# Designing a minibinder against a bacterial DUF4174 protein

A tryptophan presented on a loop was the most distinctive residue of the site on the target, a bacterial DUF4174 domain-containing protein. Nearby lay a charged loop and a largely polar helix.

Target sequence: MKRLIPLVFIALGAFPAMAEDTTPTAAEQLFATAAETDLRQFVWTNRPIVVFADSPADPKYIEQVALLRARAEDLLERDVVVLLDTDPDARSELRQKLRPRGYMMALIDKDGDVMQRKPFPWDVREITRSIDKTPTRQQELRGAAQPEG

Starting binder, 94 residues: SSVFDDAENRRRFEPLIRALRRAARRSKDPETKAHLRMMVRKLRKEERKATEASDMIVEGALRWLKKIFPGNKDLQAGIDNFLAVLAEHKAAQA

The binder's second and third helices faced that tryptophan, Trp44, and the target helix carrying Gln139, Glu140 and Arg142. All structures and effects on binding were computed predictions, not measurements. Each design added mutations to the reference, meaning the best binder so far, and was compared with it.

Design 1. Glu31→Tyr replaced a residue in the binder's second helix that formed a salt bridge with target Arg142. For this mutation, predicted binding was lower, and the reference stayed. The tyrosine lay against target Pro135, Gln138 and Arg142 and hydrogen-bonded to the Pro135 backbone. These added contacts did not explain the decline, although a bulky ring may have been awkward here.

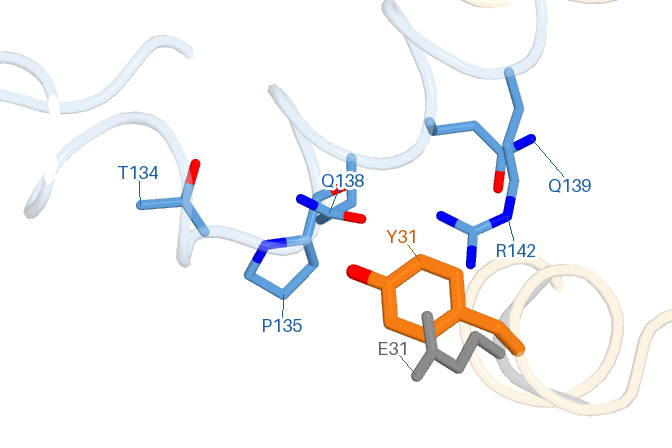
Glu31→Tyr, with the old side chain in gray, the new one in orange and target residues, including Pro135, Gln138 and Arg142, in blue. In every panel, a dashed line is a polar contact in that particular model; the text counts only contacts that most of the models share.

Design 2. Arg63→Lys + Ile68→Asn altered the third helix, where Arg63 had no lasting target contact and Ile68 rested on target Gln139 and Glu140. Relative to the reference, the pair left the modelled association about the same and was not kept. Asn68 still touched Glu140 and made a backbone hydrogen bond to Gln139. Binder Glu31 and Thr32 lost their contacts while His35 and Lys42 gained some, so the changes may have balanced.

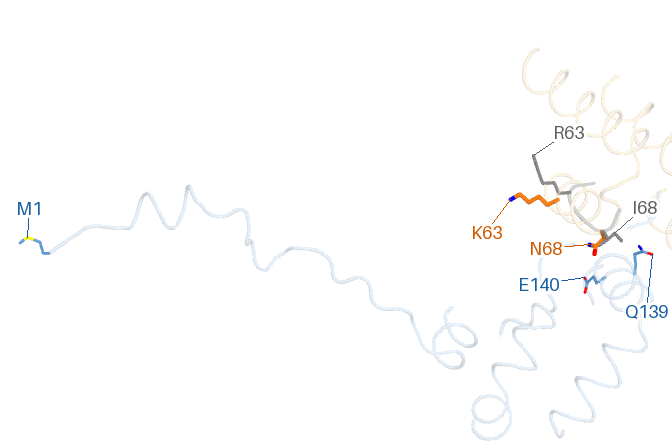
Arg63→Lys + Ile68→Asn, shown with target Gln139 and Glu140.

Design 3. Glu31→Ser + Thr32→Tyr changed the glutamate paired with target Arg142 and its neighbor, which touched and hydrogen-bonded to target Gln139. With both present, computed binding appeared diminished, and they were dropped. Ser31 made no lasting contact, and Tyr32 leaned on Gln139 and Arg142 without the hydrogen bond. Losing both polar interactions may have mattered, but neither mutation could be blamed alone.

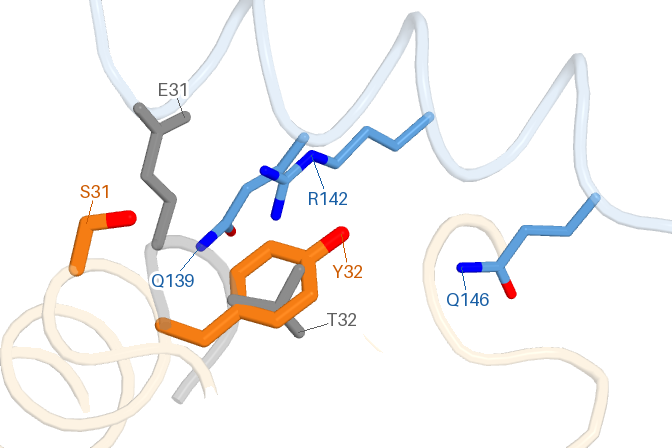
Glu31→Ser + Thr32→Tyr beside target Gln139 and Arg142.

Design 4. Thr32→Phe + Trp64→Leu replaced the same threonine and a third-helix tryptophan that lay against target Trp44, Thr136, Gln139 and Glu140, hydrogen-bonding to the last. In this variant, predicted recognition of the target was far poorer, so the reference stood. No reliable arrangement of the complex emerged. Leucine plausibly could not span the space between the target's loop and helix, though Phe32 may also have contributed.

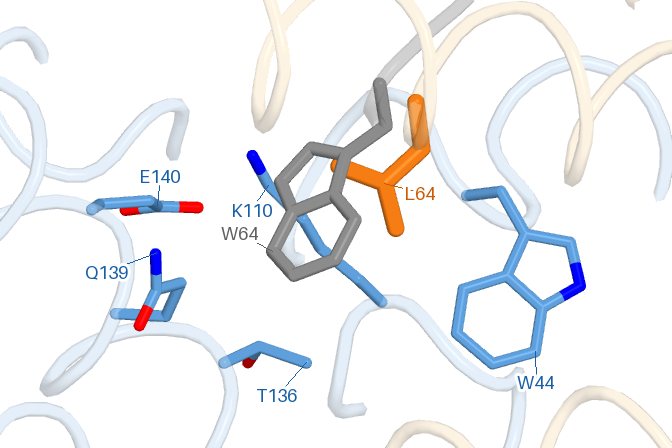
Trp64→Leu with target Trp44, Thr136, Gln139 and Glu140.

Design 5. Gly60→Ala + Trp64→Tyr changed that tryptophan again, along with a third-helix glycine that grazed target Val43 and Trp44. This variant's predicted affinity was higher, and it became the reference. Tyr64 kept the contact with Trp44 and the hydrogen bond to target Glu140, while reaching target Lys110 and hydrogen-bonding to the Thr136 backbone. A ring tipped with a hydroxyl probably suited this partly aromatic, partly polar surface. Ala60 made only glancing contact but may have steadied the helix, so the credit could not be divided.

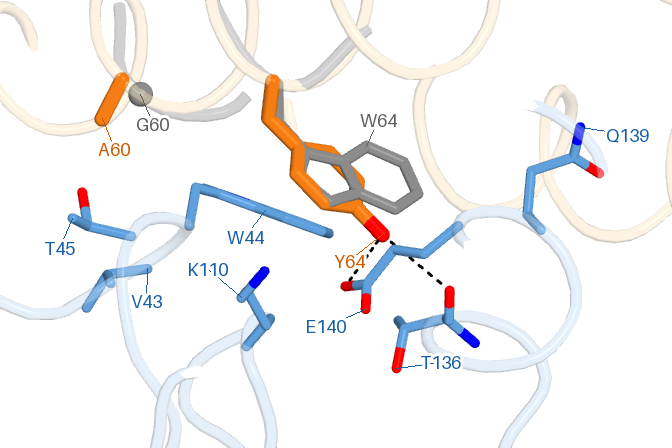
Gly60→Ala + Trp64→Tyr among target Val43, Trp44, Lys110, Thr136 and Glu140.

Design 6. Ala53→Val + Ile57→Val affected third-helix residues that brushed target Arg40 and rested on target Val43, respectively. If adopted, the pair was expected only to match the reference, which was retained. Val53 settled against Arg40, while the shorter Val57 kept only a light touch on Val43. One gain in packing may have offset one loss.

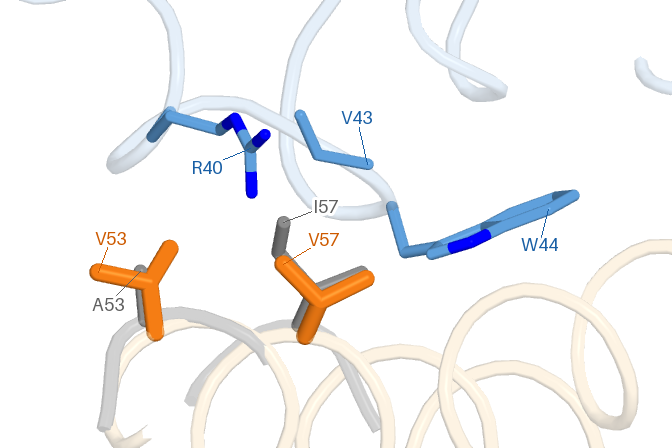
Ala53→Val + Ile57→Val near target Arg40, Val43 and Trp44.

Design 7. Ile57→Phe + Ala61→Val enlarged third-helix residues that sat against target Val43 and Trp44, respectively. For this pair, predicted binding was much lower, and neither was kept. The binder could not be placed with confidence. One or both larger side chains probably crowded the target loop where the helix approached it closely.

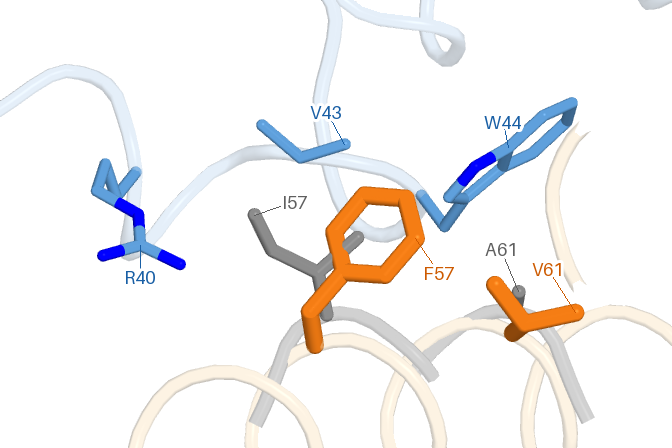
Ile57→Phe + Ala61→Val with target Arg40, Val43 and Trp44.

Design 8. Pro15→Glu changed a first-helix residue with no stable target contact. Relative to the reference, it strengthened the predicted association and was carried forward. Glu15 did not engage the target either, so the contacts did not explain the gain. Because proline interrupts a helix's backbone hydrogen bonds, its removal may have helped the binder hold its fold.

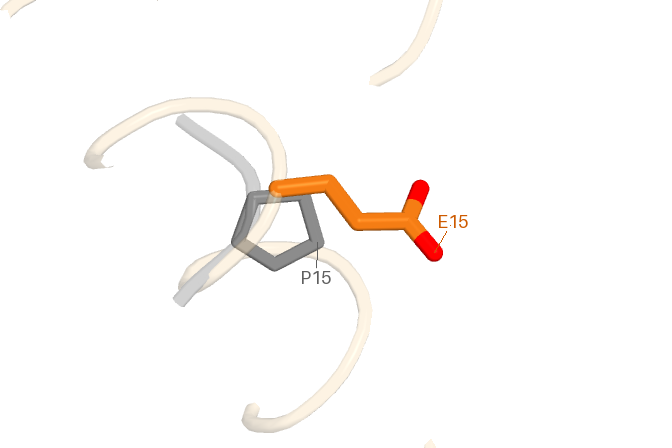
Pro15→Glu, with no target residue near enough to be drawn.

Design 9. Glu31→Ile removed the second-helix charge that paired with target Arg142. In its presence, modelled binding appeared essentially unaffected, and the reference remained. Ile31 lay against Arg142, whose side chain offers a hydrocarbon stretch as well as a charge. The salt bridge therefore seemed replaceable, and its loss alone was unlikely to explain the earlier tyrosine result.

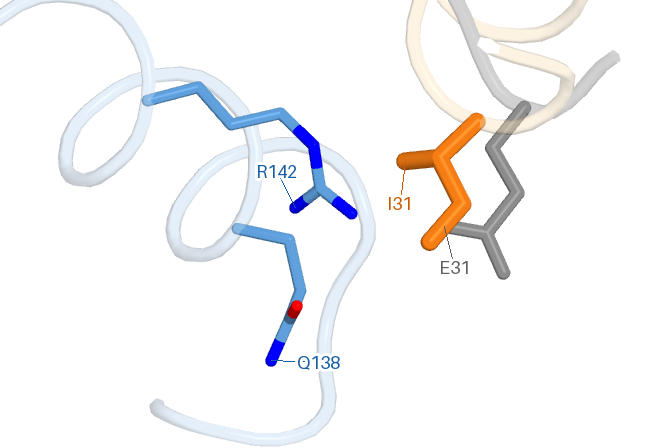
Glu31→Ile beside target Gln138 and Arg142.

Design 10. Lys42→Ile + Tyr64→Arg altered both interface helices. Lys42, in the second, touched target Trp44 and formed salt bridges with Asp111 and Asp113, while Tyr64 contacted target Trp44, Lys110, Thr136 and Glu140. In this variant, computed recognition was far poorer, and it was discarded. No dependable complex was predicted. Isoleucine could not pair with the aspartates, and arginine would have brought a positive charge near Lys110; either might have been responsible.

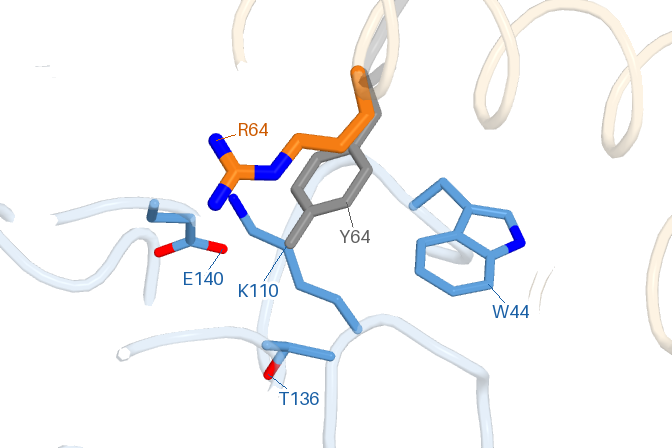
Tyr64→Arg, with the variant laid onto the earlier design's pose beside target Trp44, Lys110, Thr136 and Glu140.

Design 11. Met39→Gly removed a second-helix side chain that rested on target Trp44. The variant's predicted affinity fell far below that of the reference, so methionine stayed. Gly39 made no lasting contact, and binder Glu31 and Lys42 lost their salt bridges to target Arg142 and Asp111, respectively. Glycine probably left a gap beside the tryptophan ring and may also have loosened the helix.

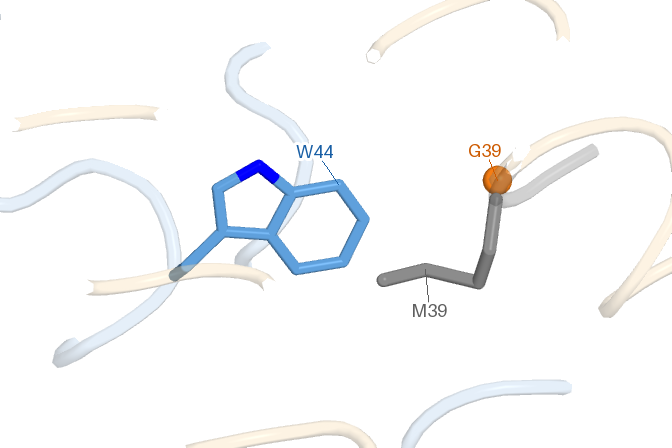
Met39→Gly next to target Trp44.

Design 12. Lys42→Ile + Tyr64→Glu replaced the lysine paired with the target's aspartates and the tyrosine hydrogen-bonded to target Thr136 and Glu140. Had these gone ahead, the reference was expected to be much the better binder, so it was retained. The binder adopted a different position, with Ile42 on target Pro59 and Glu63, and Glu64 on target Ile62 and Val65 and salt-bridged to Arg69. The move suggested that the original site no longer suited it.

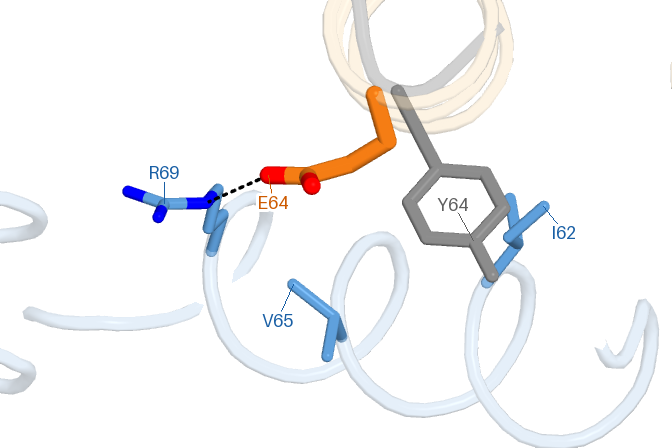
Tyr64→Glu, with the old binder laid onto the new pose beside target Ile62, Val65 and Arg69.

Design 13. Lys42→Val + Tyr64→Glu replaced the same two residues, both of which touched target Trp44. For this combination, predicted binding was far lower, and it was set aside. The binder's placement was uncertain. Valine could not supply the salt bridges, and Glu64 may have repelled target Glu140. Since Lys42 was never mutated alone, its share of the loss remained unknown.

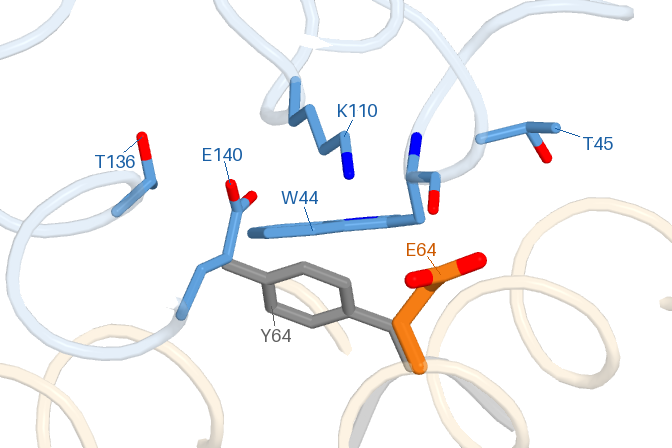
Tyr64→Glu, with the variant laid onto the earlier design's pose near target Trp44, Lys110 and Glu140.

Design 14. Thr32→Ser trimmed a methyl group from the second-helix residue that touched and hydrogen-bonded to target Gln139. Relative to the reference, it hardly altered the computed association and was not adopted. Ser32 hydrogen-bonded to both Gln139 and target Arg142, suggesting that a small hydroxyl-bearing residue could serve without the methyl group's packing.

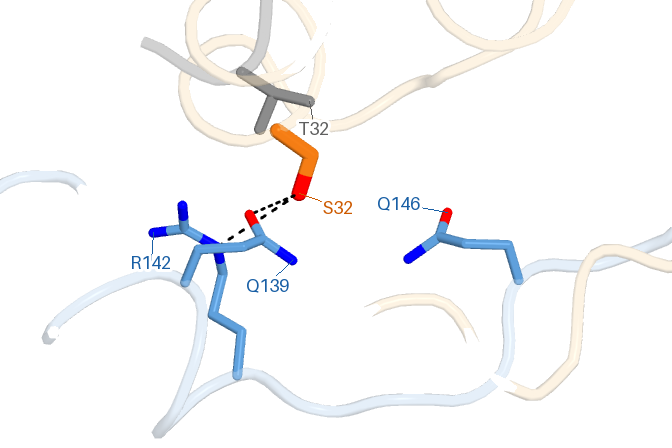
Thr32→Ser beside target Gln139 and Arg142.

Design 15. Ile68→Val shortened the third-helix residue lying on target Gln139 and Glu140. With valine present, predicted binding appeared about the same, and the reference stood. Val68 kept both contacts and added a backbone hydrogen bond to Gln139, while binder Tyr64 lost its hydrogen bond to Glu140. Together with the earlier asparagine, this suggested a tolerant position.

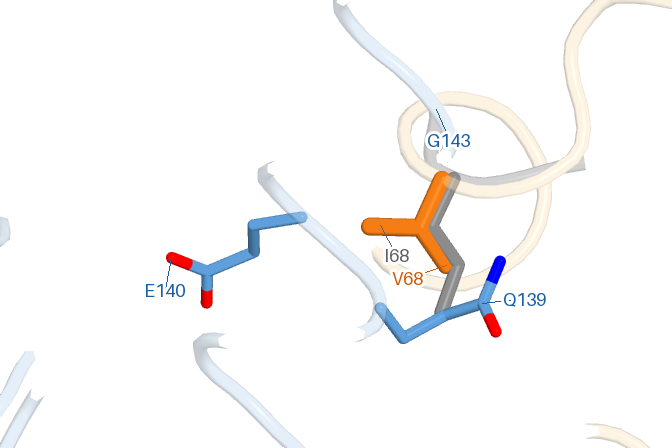
Ile68→Val near target Gln139, Glu140 and Gly143.

Design 16. His35→Phe + Ser54→Ala changed a second-helix histidine lying against target Pro135 and Gln139, and a third-helix serine with no stable target contact. In this variant, predicted recognition was better, and it became the reference. Phe35 covered target Thr136 as well as Pro135 and Gln139, while Ala54 stayed out of contact and binder Lys42 lost its salt bridge to target Asp113. The nonpolar ring may have fitted the proline and threonine better, or alanine may have stabilized its helix; the two were not tested separately.

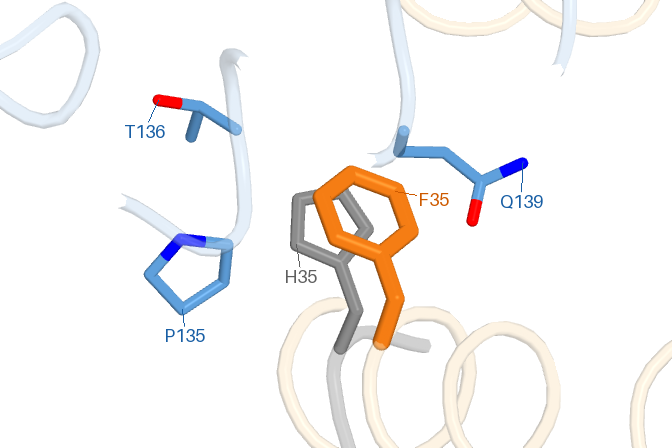
His35→Phe against target Pro135, Thr136 and Gln139.

Design 17. Asp29→Tyr + Thr32→Ile replaced a loop aspartate salt-bridged to target Arg142 and the threonine hydrogen-bonded to target Gln139 and Arg142. The variant's expected affinity was similar to that of the reference, which was kept. Tyr29 made no lasting contact, Ile32 rested on Arg142, and binder Glu31 lost its salt bridge. These polar interactions apparently added little, perhaps because water competes for such groups, or because the new packing compensated.

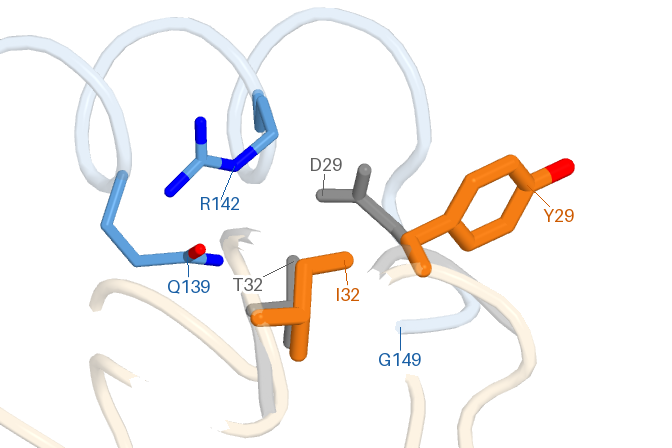
Asp29→Tyr + Thr32→Ile with target Gln139, Arg142 and Gly149.

The best binder overall was design 16, which carried Pro15→Glu + His35→Phe + Ser54→Ala + Gly60→Ala + Trp64→Tyr. It was predicted to bind far better than the starting binder, with a confidently modelled interface.

Final sequence: SSVFDDAENRRRFEELIRALRRAARRSKDPETKAFLRMMVRKLRKEERKATEAADMIVEAALRYLKKIFPGNKDLQAGIDNFLAVLAEHKAAQA

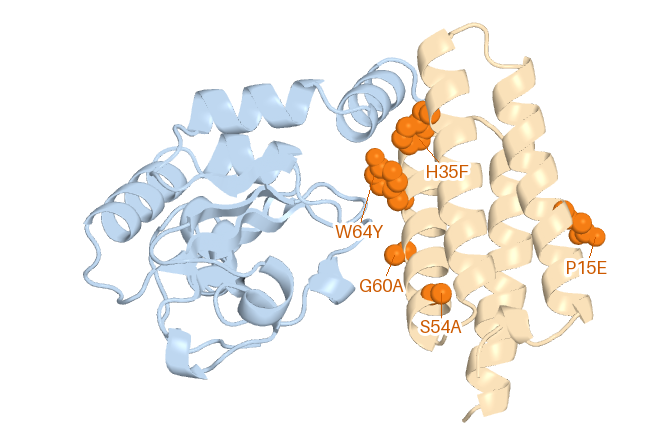
The whole final complex, with the target in pale blue, the binder in pale orange and side chains that differ from the start as orange spheres.

The predictions favored a binder that surrounded target Trp44 with a hydrophobic Met39, a small Ala61, a Lys42 that also paired with target Asp111, and an aromatic residue at position 64. There, tyrosine linked the tryptophan to target Lys110, Thr136 and Glu140. They also favored Phe35 against target Pro135, Thr136 and Gln139, a modest aliphatic residue at binder position 57 near target Val43, and helix-friendly residues at binder positions 15, 54 and 60. Apart from Met39 and Glu15, these preferences rested on paired mutations.

Binder positions 29, 31, 32 and 68, facing the target's polar helix, were more forgiving, and salt bridges to target Arg142 seemed optional. The changes to avoid in the binder, by these predictions, were glycine at 39, tyrosine at 31, Ser31 combined with Tyr32, added bulk at 57 and 61 together, and combinations that removed the ring at 64, with or without the charge at 42.